User: The target is a nucleotidyltransferase domain-containing protein from Nitrospirota: MQITKIDLRKYKKYWKEEALRSEVKKEKLRKDALKTAERLKDILIKNFSVKKIVIFGSVLQKGDFDENSDIDLAVEGLPKNAFFTALARLIMESPFEVDLKPIEDTSDLLRKRISQGKILYEKRNDS

The starting design is a 94-residue minibinder: MTEKESKFEELGSLIFYLAEVLKRYRRLIANKENYTPIFIEKSKKRLEEAAKITRKYVMENRDIYNEMPGTKGFLQYLMKELAKIPDVLYEPIN

Co-folded model of the target and the binder:
Amino acid sequence: MQITKIDLRKYKKYWKEEALRSEVKKEKLRKDALKTAERLKDILIKNFSVKKIVIFGSVLQKGDFDENSDIDLAVEGLPKNAFFTALARLIMESPFEVDLKPIEDTSDLLRKRISQGKILYEKRNDS
Amino acid sequence: MTEKESKFEELGSLIFYLAEVLKRYRRLIANKENYTPIFIEKSKKRLEEAAKITRKYVMENRDIYNEMPGTKGFLQYLMKELAKIPDVLYEPIN
């Protein structure tokens, strides 16, 4: 059996095509996760009267989000006695894993990650 | 809100979360071919952590809850069910 230069080119082309298909699938998942995050934001605003919502982590980075990734949300103004009820409501409505962090009670390292995120909602202060 | 009311509400929040996480995990295991092993493992860890947090919270506040005789039977049932979670997680599905 002989392996030709053309055969090696065919395998190389196949691997490139599979890598591109993988990137397209990951980008679709990321966009779906962002749409999901908008729904989760609305749940938090409507049912829990939060002051601020930040999305952060891999969902904001093209190429880093896949089927195993979490939607990472940080929230300000969610009382401790409502935290797990809110988290349960979010995972009920999400096809993705959801990680919810209270901004008031985070480590310095996590606070830096949150500060690099995107503000989805911030309650306006009236003067 | 009194301290007792706050501690009762926090426990209710934990129990609701635990119930939803357990229900989700059981659905994932029943349909495990539709999910990656990493996704299933994350759900398992979430359930384990929810059980640990709930167990710890009940034990830390047992003096308050023992003053509420209407809840004693429920708390005994809850602690029994929490002890089963490792057995549930090791039970073969298929």
């Amino acid at each position: 059996m002989q392996i030709t230069k053309i055969d090696l080119r065919k395998y190389k082309k196949y691997w490139k095509e599979e890598a591109l298909r993988s990137e397209v699938k990951k980008e679709k998942l990321r966009k779906d996760a962002l749409k999901t995050a908008e729904r989760l934001k609305d749940i938090l605003i409507k049912n829990f009267s939060v002051k601020k919502i930040v999305i952060f982590g891999s969902v904001l980075q093209k190429g880093d989000f896949d089927e195993n990734s979490d939607i990472d949300l940080a929230v300000e103004g969610l009382p401790k006695n409502a935290f797990f009820t809110a988290l349960a409501r979010l995972i009920m409505e999400s096809p993705f894993e959801v990680d919810l962090k209270p901004i008031e009670d985070t480590s310095d390292l996590l606070r830096k990650r949150i500060s690099q995120g995107k503000i989805l909602y911030e309650k306006r202060n009236d003067s | 809100m009194t301290e007792k009311e706050s501690k009762f509400e926090e426990l209710g929040s934990l129990i609701f979360y635990l119930a939803e996480v357990l229900k989700r995990y059981r659905r994932l295991i029943a349909n495990k071919e539709n999910y990656t092993p990493i996704f299933i493992e994350k759900s398992k860890k979430r359930l384990e952590e929810a059980a640990k947090i709930t167990r710890k919270y009940v034990m830390e506040n047992r003096d308050i809850y023992n003053e509420m005789p209407g809840t004693k039977g429920f708390l005994q049932y809850l602690m029994k069910e929490l002890a089963k979670i490792p057995d549930v997680l090791y039970e073969p599905i298929n």

How does it sit on the target?

Reply: Binder helix 1 lies against a target helix: E9 and S13 hydrogen-bond to target N81 and T85, while L14, F16, Y17 and E20 cover the stretch from target F84 to M92. Binder T36, just before helix 2, joins I38 and K42 at the target's E67–D70 loop. Binder R24, F39 and R46 surround target E97.

The structures are computed, and every statement about binding is a prediction from a modelled interface, not a measurement.

User: Taking the best design so far as the template in each round, what does V21W do?

Reply: The modelled interaction gets weaker. V21, on helix 1, only grazes target I91, and the tryptophan variant has no reliable placement. There may be too little room for the rings.

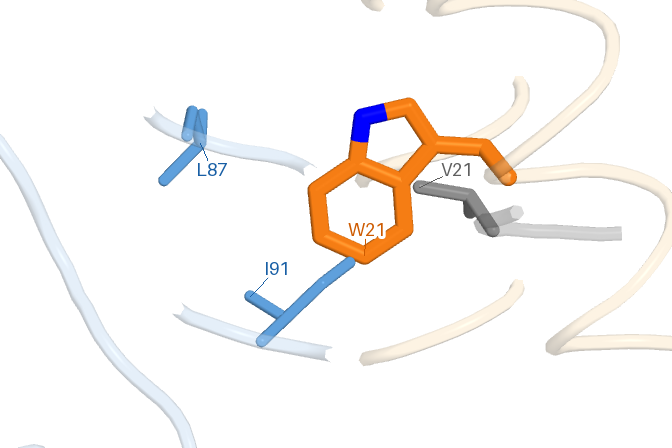
V21W is overlaid on the template's pose near target L87 and I91, with the old side chain gray, the new one orange and target residues blue. Dashes in these pictures mark polar contacts in a single prediction; the text goes by what most predictions agree on, which may be fewer bonds.

User: And S43R?

Reply: It is predicted to be very harmful. S43, on helix 2, lightly brushes target E97. Arginine might seem to suit that acid, but no dependable pose emerges, perhaps because it crowds binder R24 and R46.

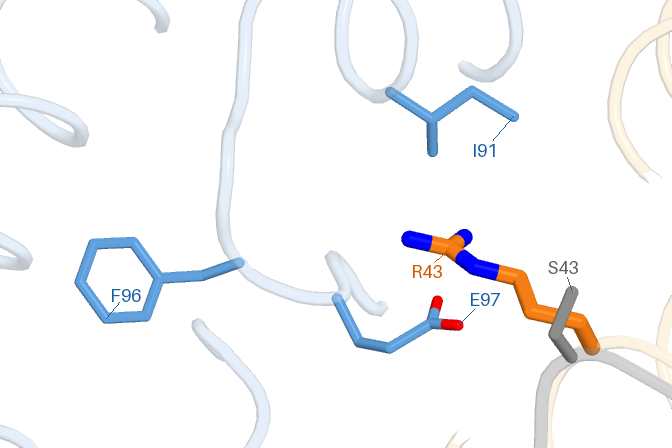
S43R is overlaid on the template's pose near target I91, F96 and E97.

User: What about S13A/F16W?

Reply: That design is less likely to bind, by the model. On helix 1, alanine removes the hydroxyl that bonds to target T85, while tryptophan enlarges the ring resting on target T85 and A88. The new pose is uncertain, and either mutation could be responsible.

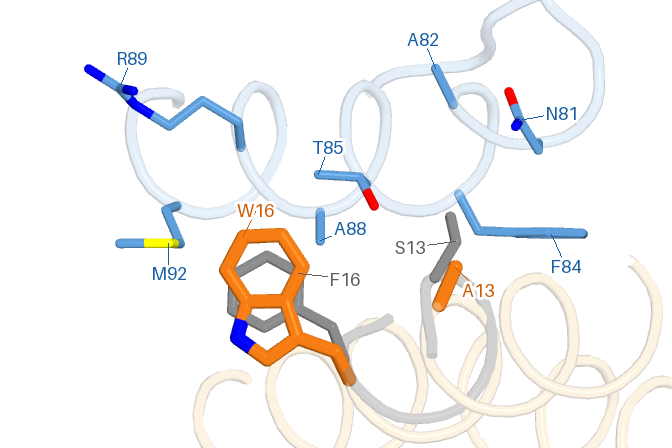
S13A/F16W is shown with target residues including T85, A88 and R89.

User: How does R24A fare?

Reply: The modelled interaction gets much weaker. Alanine cannot keep the salt bridge from helix 1 to target E97, and the variant finds no convincing pose. The loss of charge, reach or both could matter.

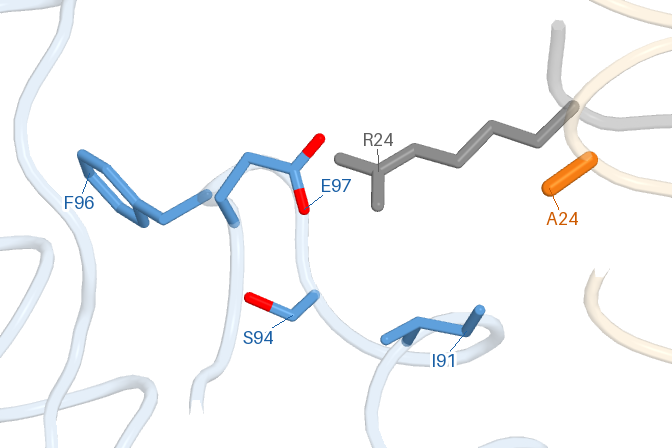
R24A is overlaid on the template's pose near target I91, S94, F96 and E97.

User: What happens with L14F?

Reply: Binding becomes far less likely, by the model. L14, on helix 1, rests against target F84. The variant cannot be placed reliably, but a rigid ring may not fit where leucine does, although both are hydrophobic.

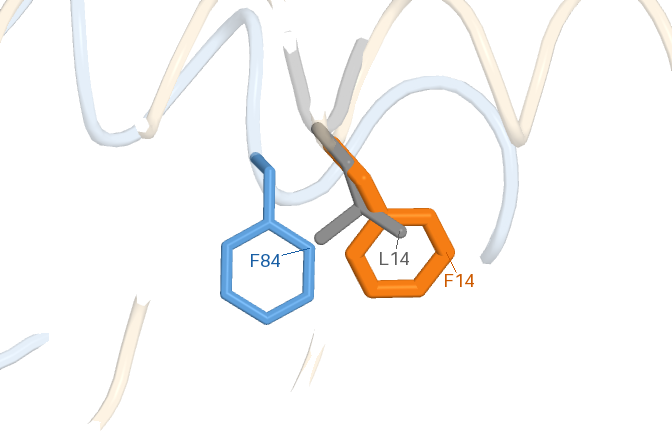
L14F is shown beside target F84.

User: And I38N?

Reply: This mutation is predicted to be very harmful. I38, early in helix 2, leans on target N68. Asparagine could offer hydrogen bonds, yet no trustworthy pose results, suggesting that nonpolar packing serves better here.

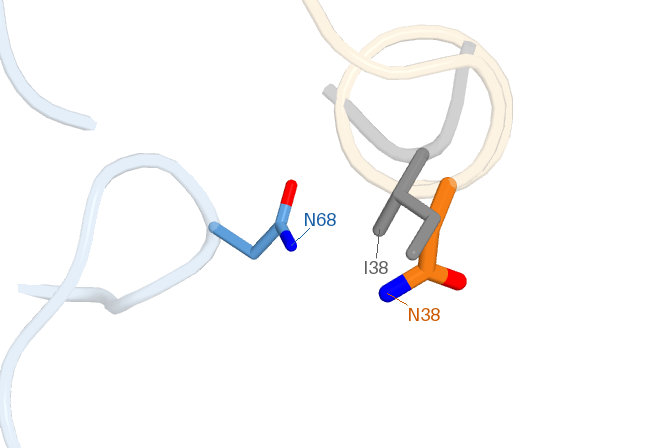
I38N is shown beside target N68.

User: What does V21E do?

Reply: The modelled interaction gets much weaker. The pose is uncertain, but replacing valine with a charge near hydrophobic target I91 is plausibly costly. Together with V21W, this suggests a preference for something small and nonpolar.

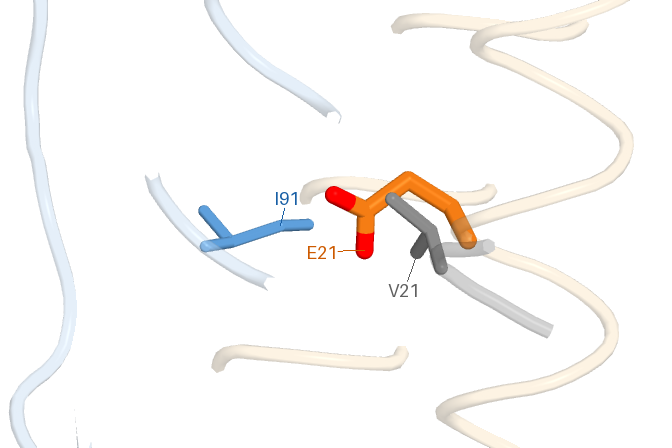
V21E is overlaid on the template's pose near target I91.

User: How about F39Q?

Reply: The design is more likely to bind, by the model, and becomes the template. F39, on helix 2, lies against target E97. Glutamine instead contacts target E67 and hydrogen-bonds to its backbone, while binder R24 gains a bond to the backbone of target P95. An amide probably suits these acidic loops better than a ring.

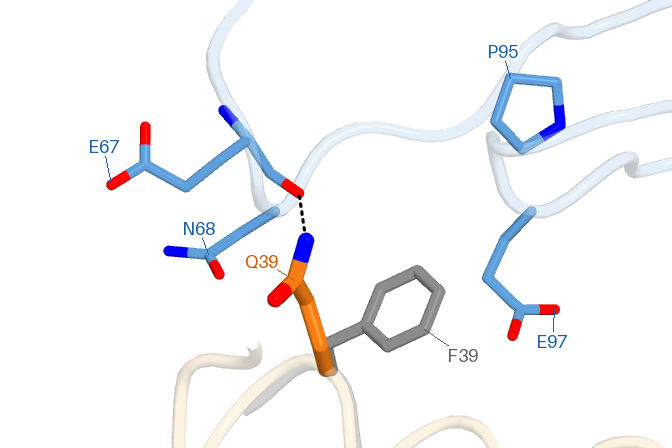
F39Q is shown with target E67, N68, P95 and E97.

User: What comes of F16Y/K42R?

Reply: The pair is predicted to be harmful. Tyrosine still covers target T85 and A88, and arginine keeps lysine's bond to the target N68 backbone and its salt bridge with target D70. These unchanged contacts do not explain the loss.

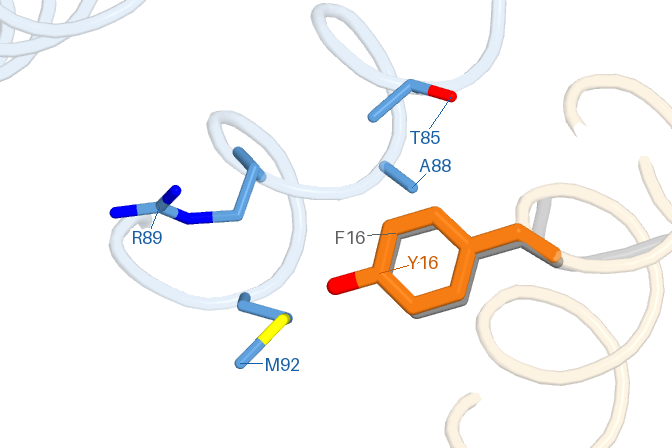
F16Y is shown with target T85, A88, R89 and M92.

User: And T36I?

Reply: The model makes binding far less likely. From its loop, T36 touches target E67 and hydrogen-bonds to target N68. Isoleucine lacks the hydroxyl, which may be why the variant has no reliable pose.

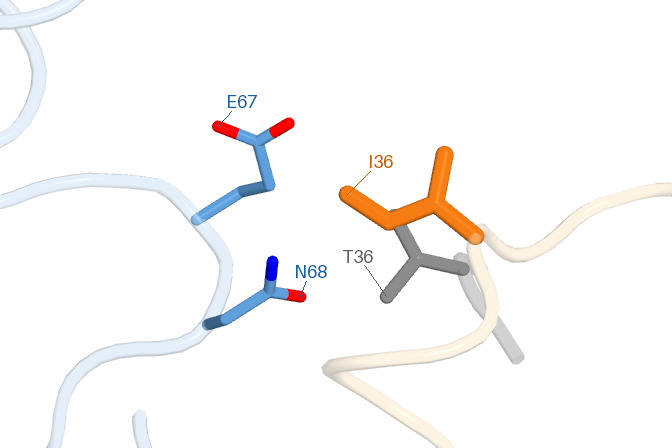
T36I is overlaid on the template's pose near target E67 and N68.

User: What about F16T?

Reply: The modelled interaction gets weaker. Phenylalanine spans target T85 and A88, whereas threonine scarcely reaches A88. Binder I53 also loses contact with target F84. The short side chain appears to cover too little of the target helix.

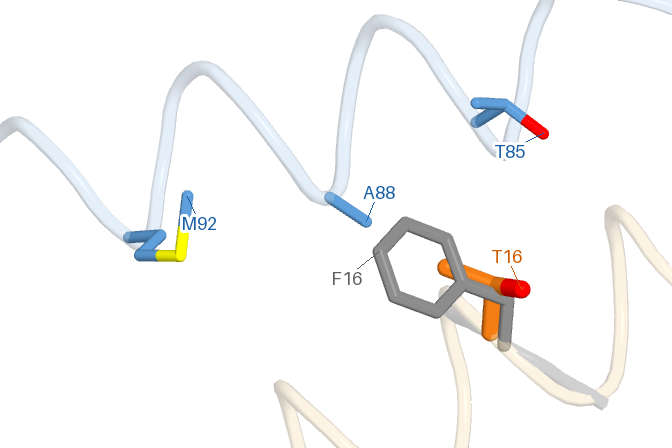
F16T is shown with target T85, A88 and M92.

User: How does R24L fare?

Reply: It is predicted to be harmless, with no clear gain, so the template keeps R24. Arginine here bonds to the backbones of target I91, S94 and P95 and pairs with target E97. Leucine trades all that for packing against I91. Elsewhere, binder E9 gains packing with target N81, and binder Q39 loses its packing with target E67. Hydrophobic contact may offset the lost polar bonds.

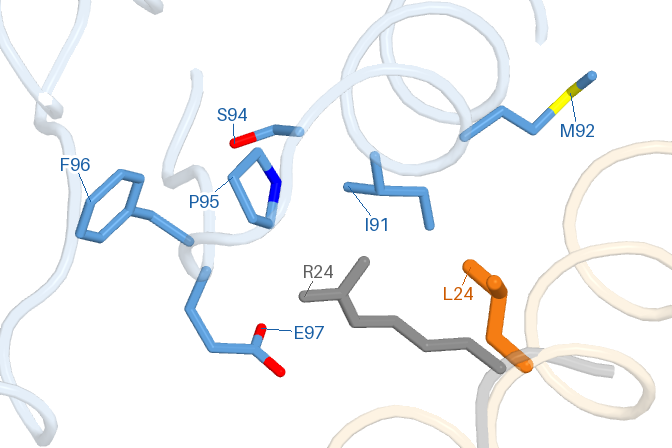
R24L is shown with target residues including I91, P95 and E97.

User: And R24Q?

Reply: This variant is less likely to bind, by the model, and its placement is uncertain. Like alanine on the earlier template, glutamine offers neither arginine's charge for target E97 nor leucine's hydrophobic bulk for target I91. The position seems to need one or the other.

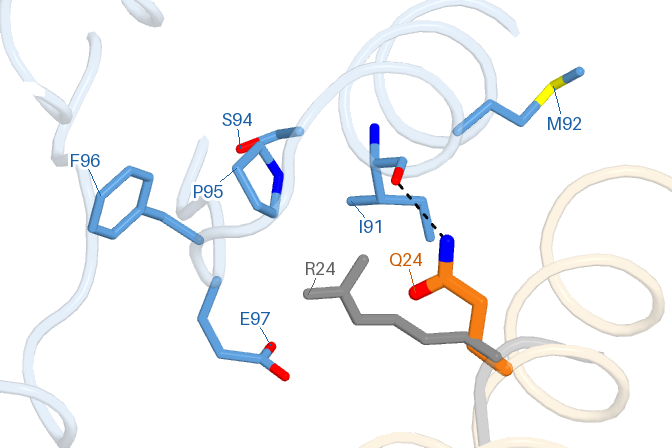
R24Q is shown with target residues including I91, P95 and E97.

User: What does E10M do?

Reply: The modelled interaction gets much stronger, and M10 joins the template. Both side chains reach from helix 1 to target N81, and binder R24 gains packing against target I91. Those contacts hardly explain so large a change. Methionine may avoid the cost of partly burying a charge.

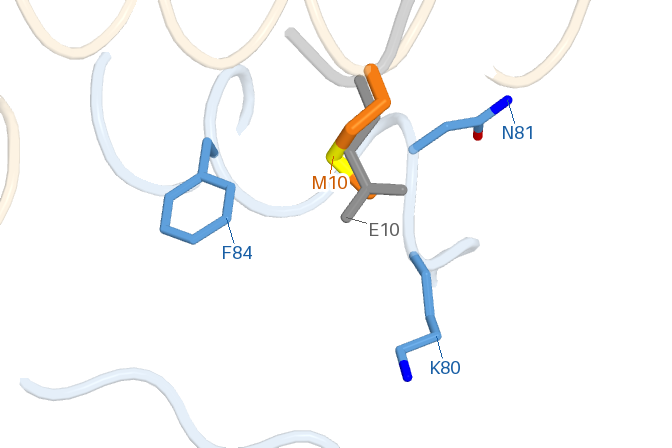
E10M is shown with target K80, N81 and F84.

User: What about E9K/E20V?

Reply: The pair is predicted to be very helpful, and both helix 1 mutations enter the template. K9 gives up glutamate's hydrogen bond to target N81 but extends its packing to target A82. V20 keeps contact with target A88 and M92 and adds I91, plausibly suiting that nonpolar patch better than an acid. Binder S6 also gains a hydrogen bond to target N81, and binder S13 gains one to that residue's backbone. Neither mutation can be credited alone.

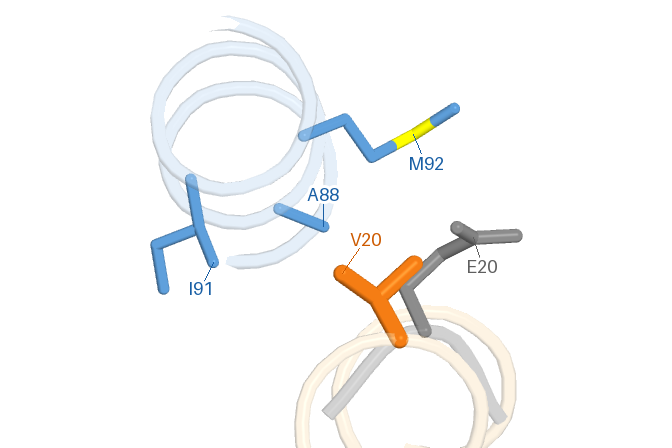
E20V is shown with target A88, I91 and M92.

User: And S6N?

Reply: The modelled interaction stays about the same, and the template keeps S6. Either side chain hydrogen-bonds to target N81 from early in helix 1, so they seem to do the same job.

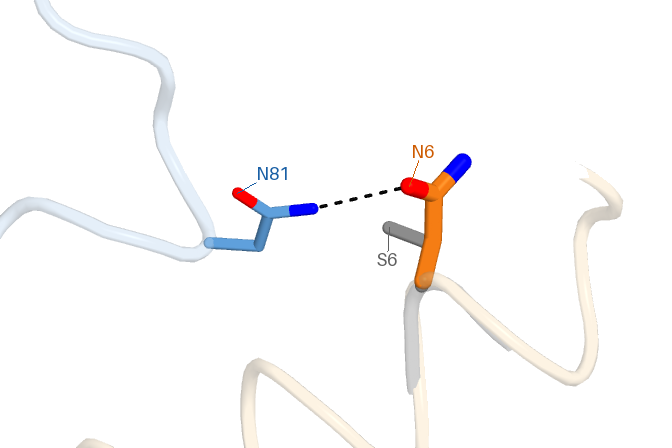
S6N is shown beside target N81.

User: Which design ranks highest overall?

Reply: The one carrying E9K/E10M/E20V/F39Q, which is far more likely to bind than the start, by the model, and has a confidently predicted interface.

Its sequence is: MTEKESKFKMLGSLIFYLAVVLKRYRRLIANKENYTPIQIEKSKKRLEEAAKITRKYVMENRDIYNEMPGTKGFLQYLMKELAKIPDVLYEPIN

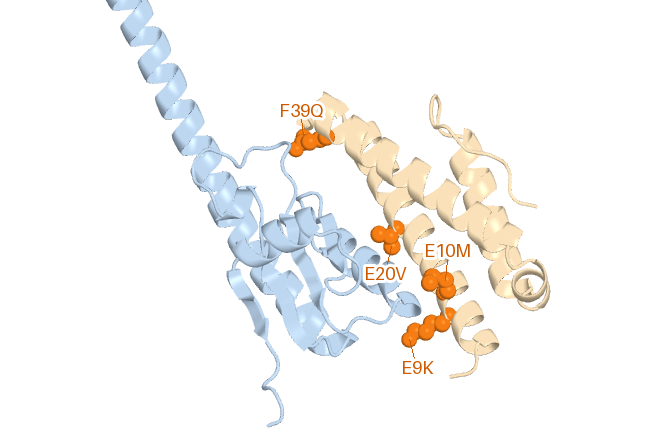
The final complex shows the target in pale blue, the binder in pale orange and the E9K/E10M/E20V/F39Q side chains as orange spheres.

User: What does this target want from a binder?

Reply: Along the target helix, the predictions favor fitted nonpolar side chains: binder M10 by target K80 and N81, L14 against target F84, and F16 across target T85 and A88. Binder K9 and V20 are favored as a pair, and position 6 accepts serine or asparagine.

At the target loops, they favor hydrogen bonds from binder T36 and Q39, with I38 supplying packing. Position 24 takes arginine for target E97 and the nearby backbone, or leucine for target I91. Binder S13, Y17, K42, R46 and I53 also make contacts, though no round isolates their contributions.

The predictions argue against bulk or an acid at binder position 21, phenylalanine at 14, threonine at 16, alanine or glutamine at 24, isoleucine at 36, asparagine at 38 and arginine at 43.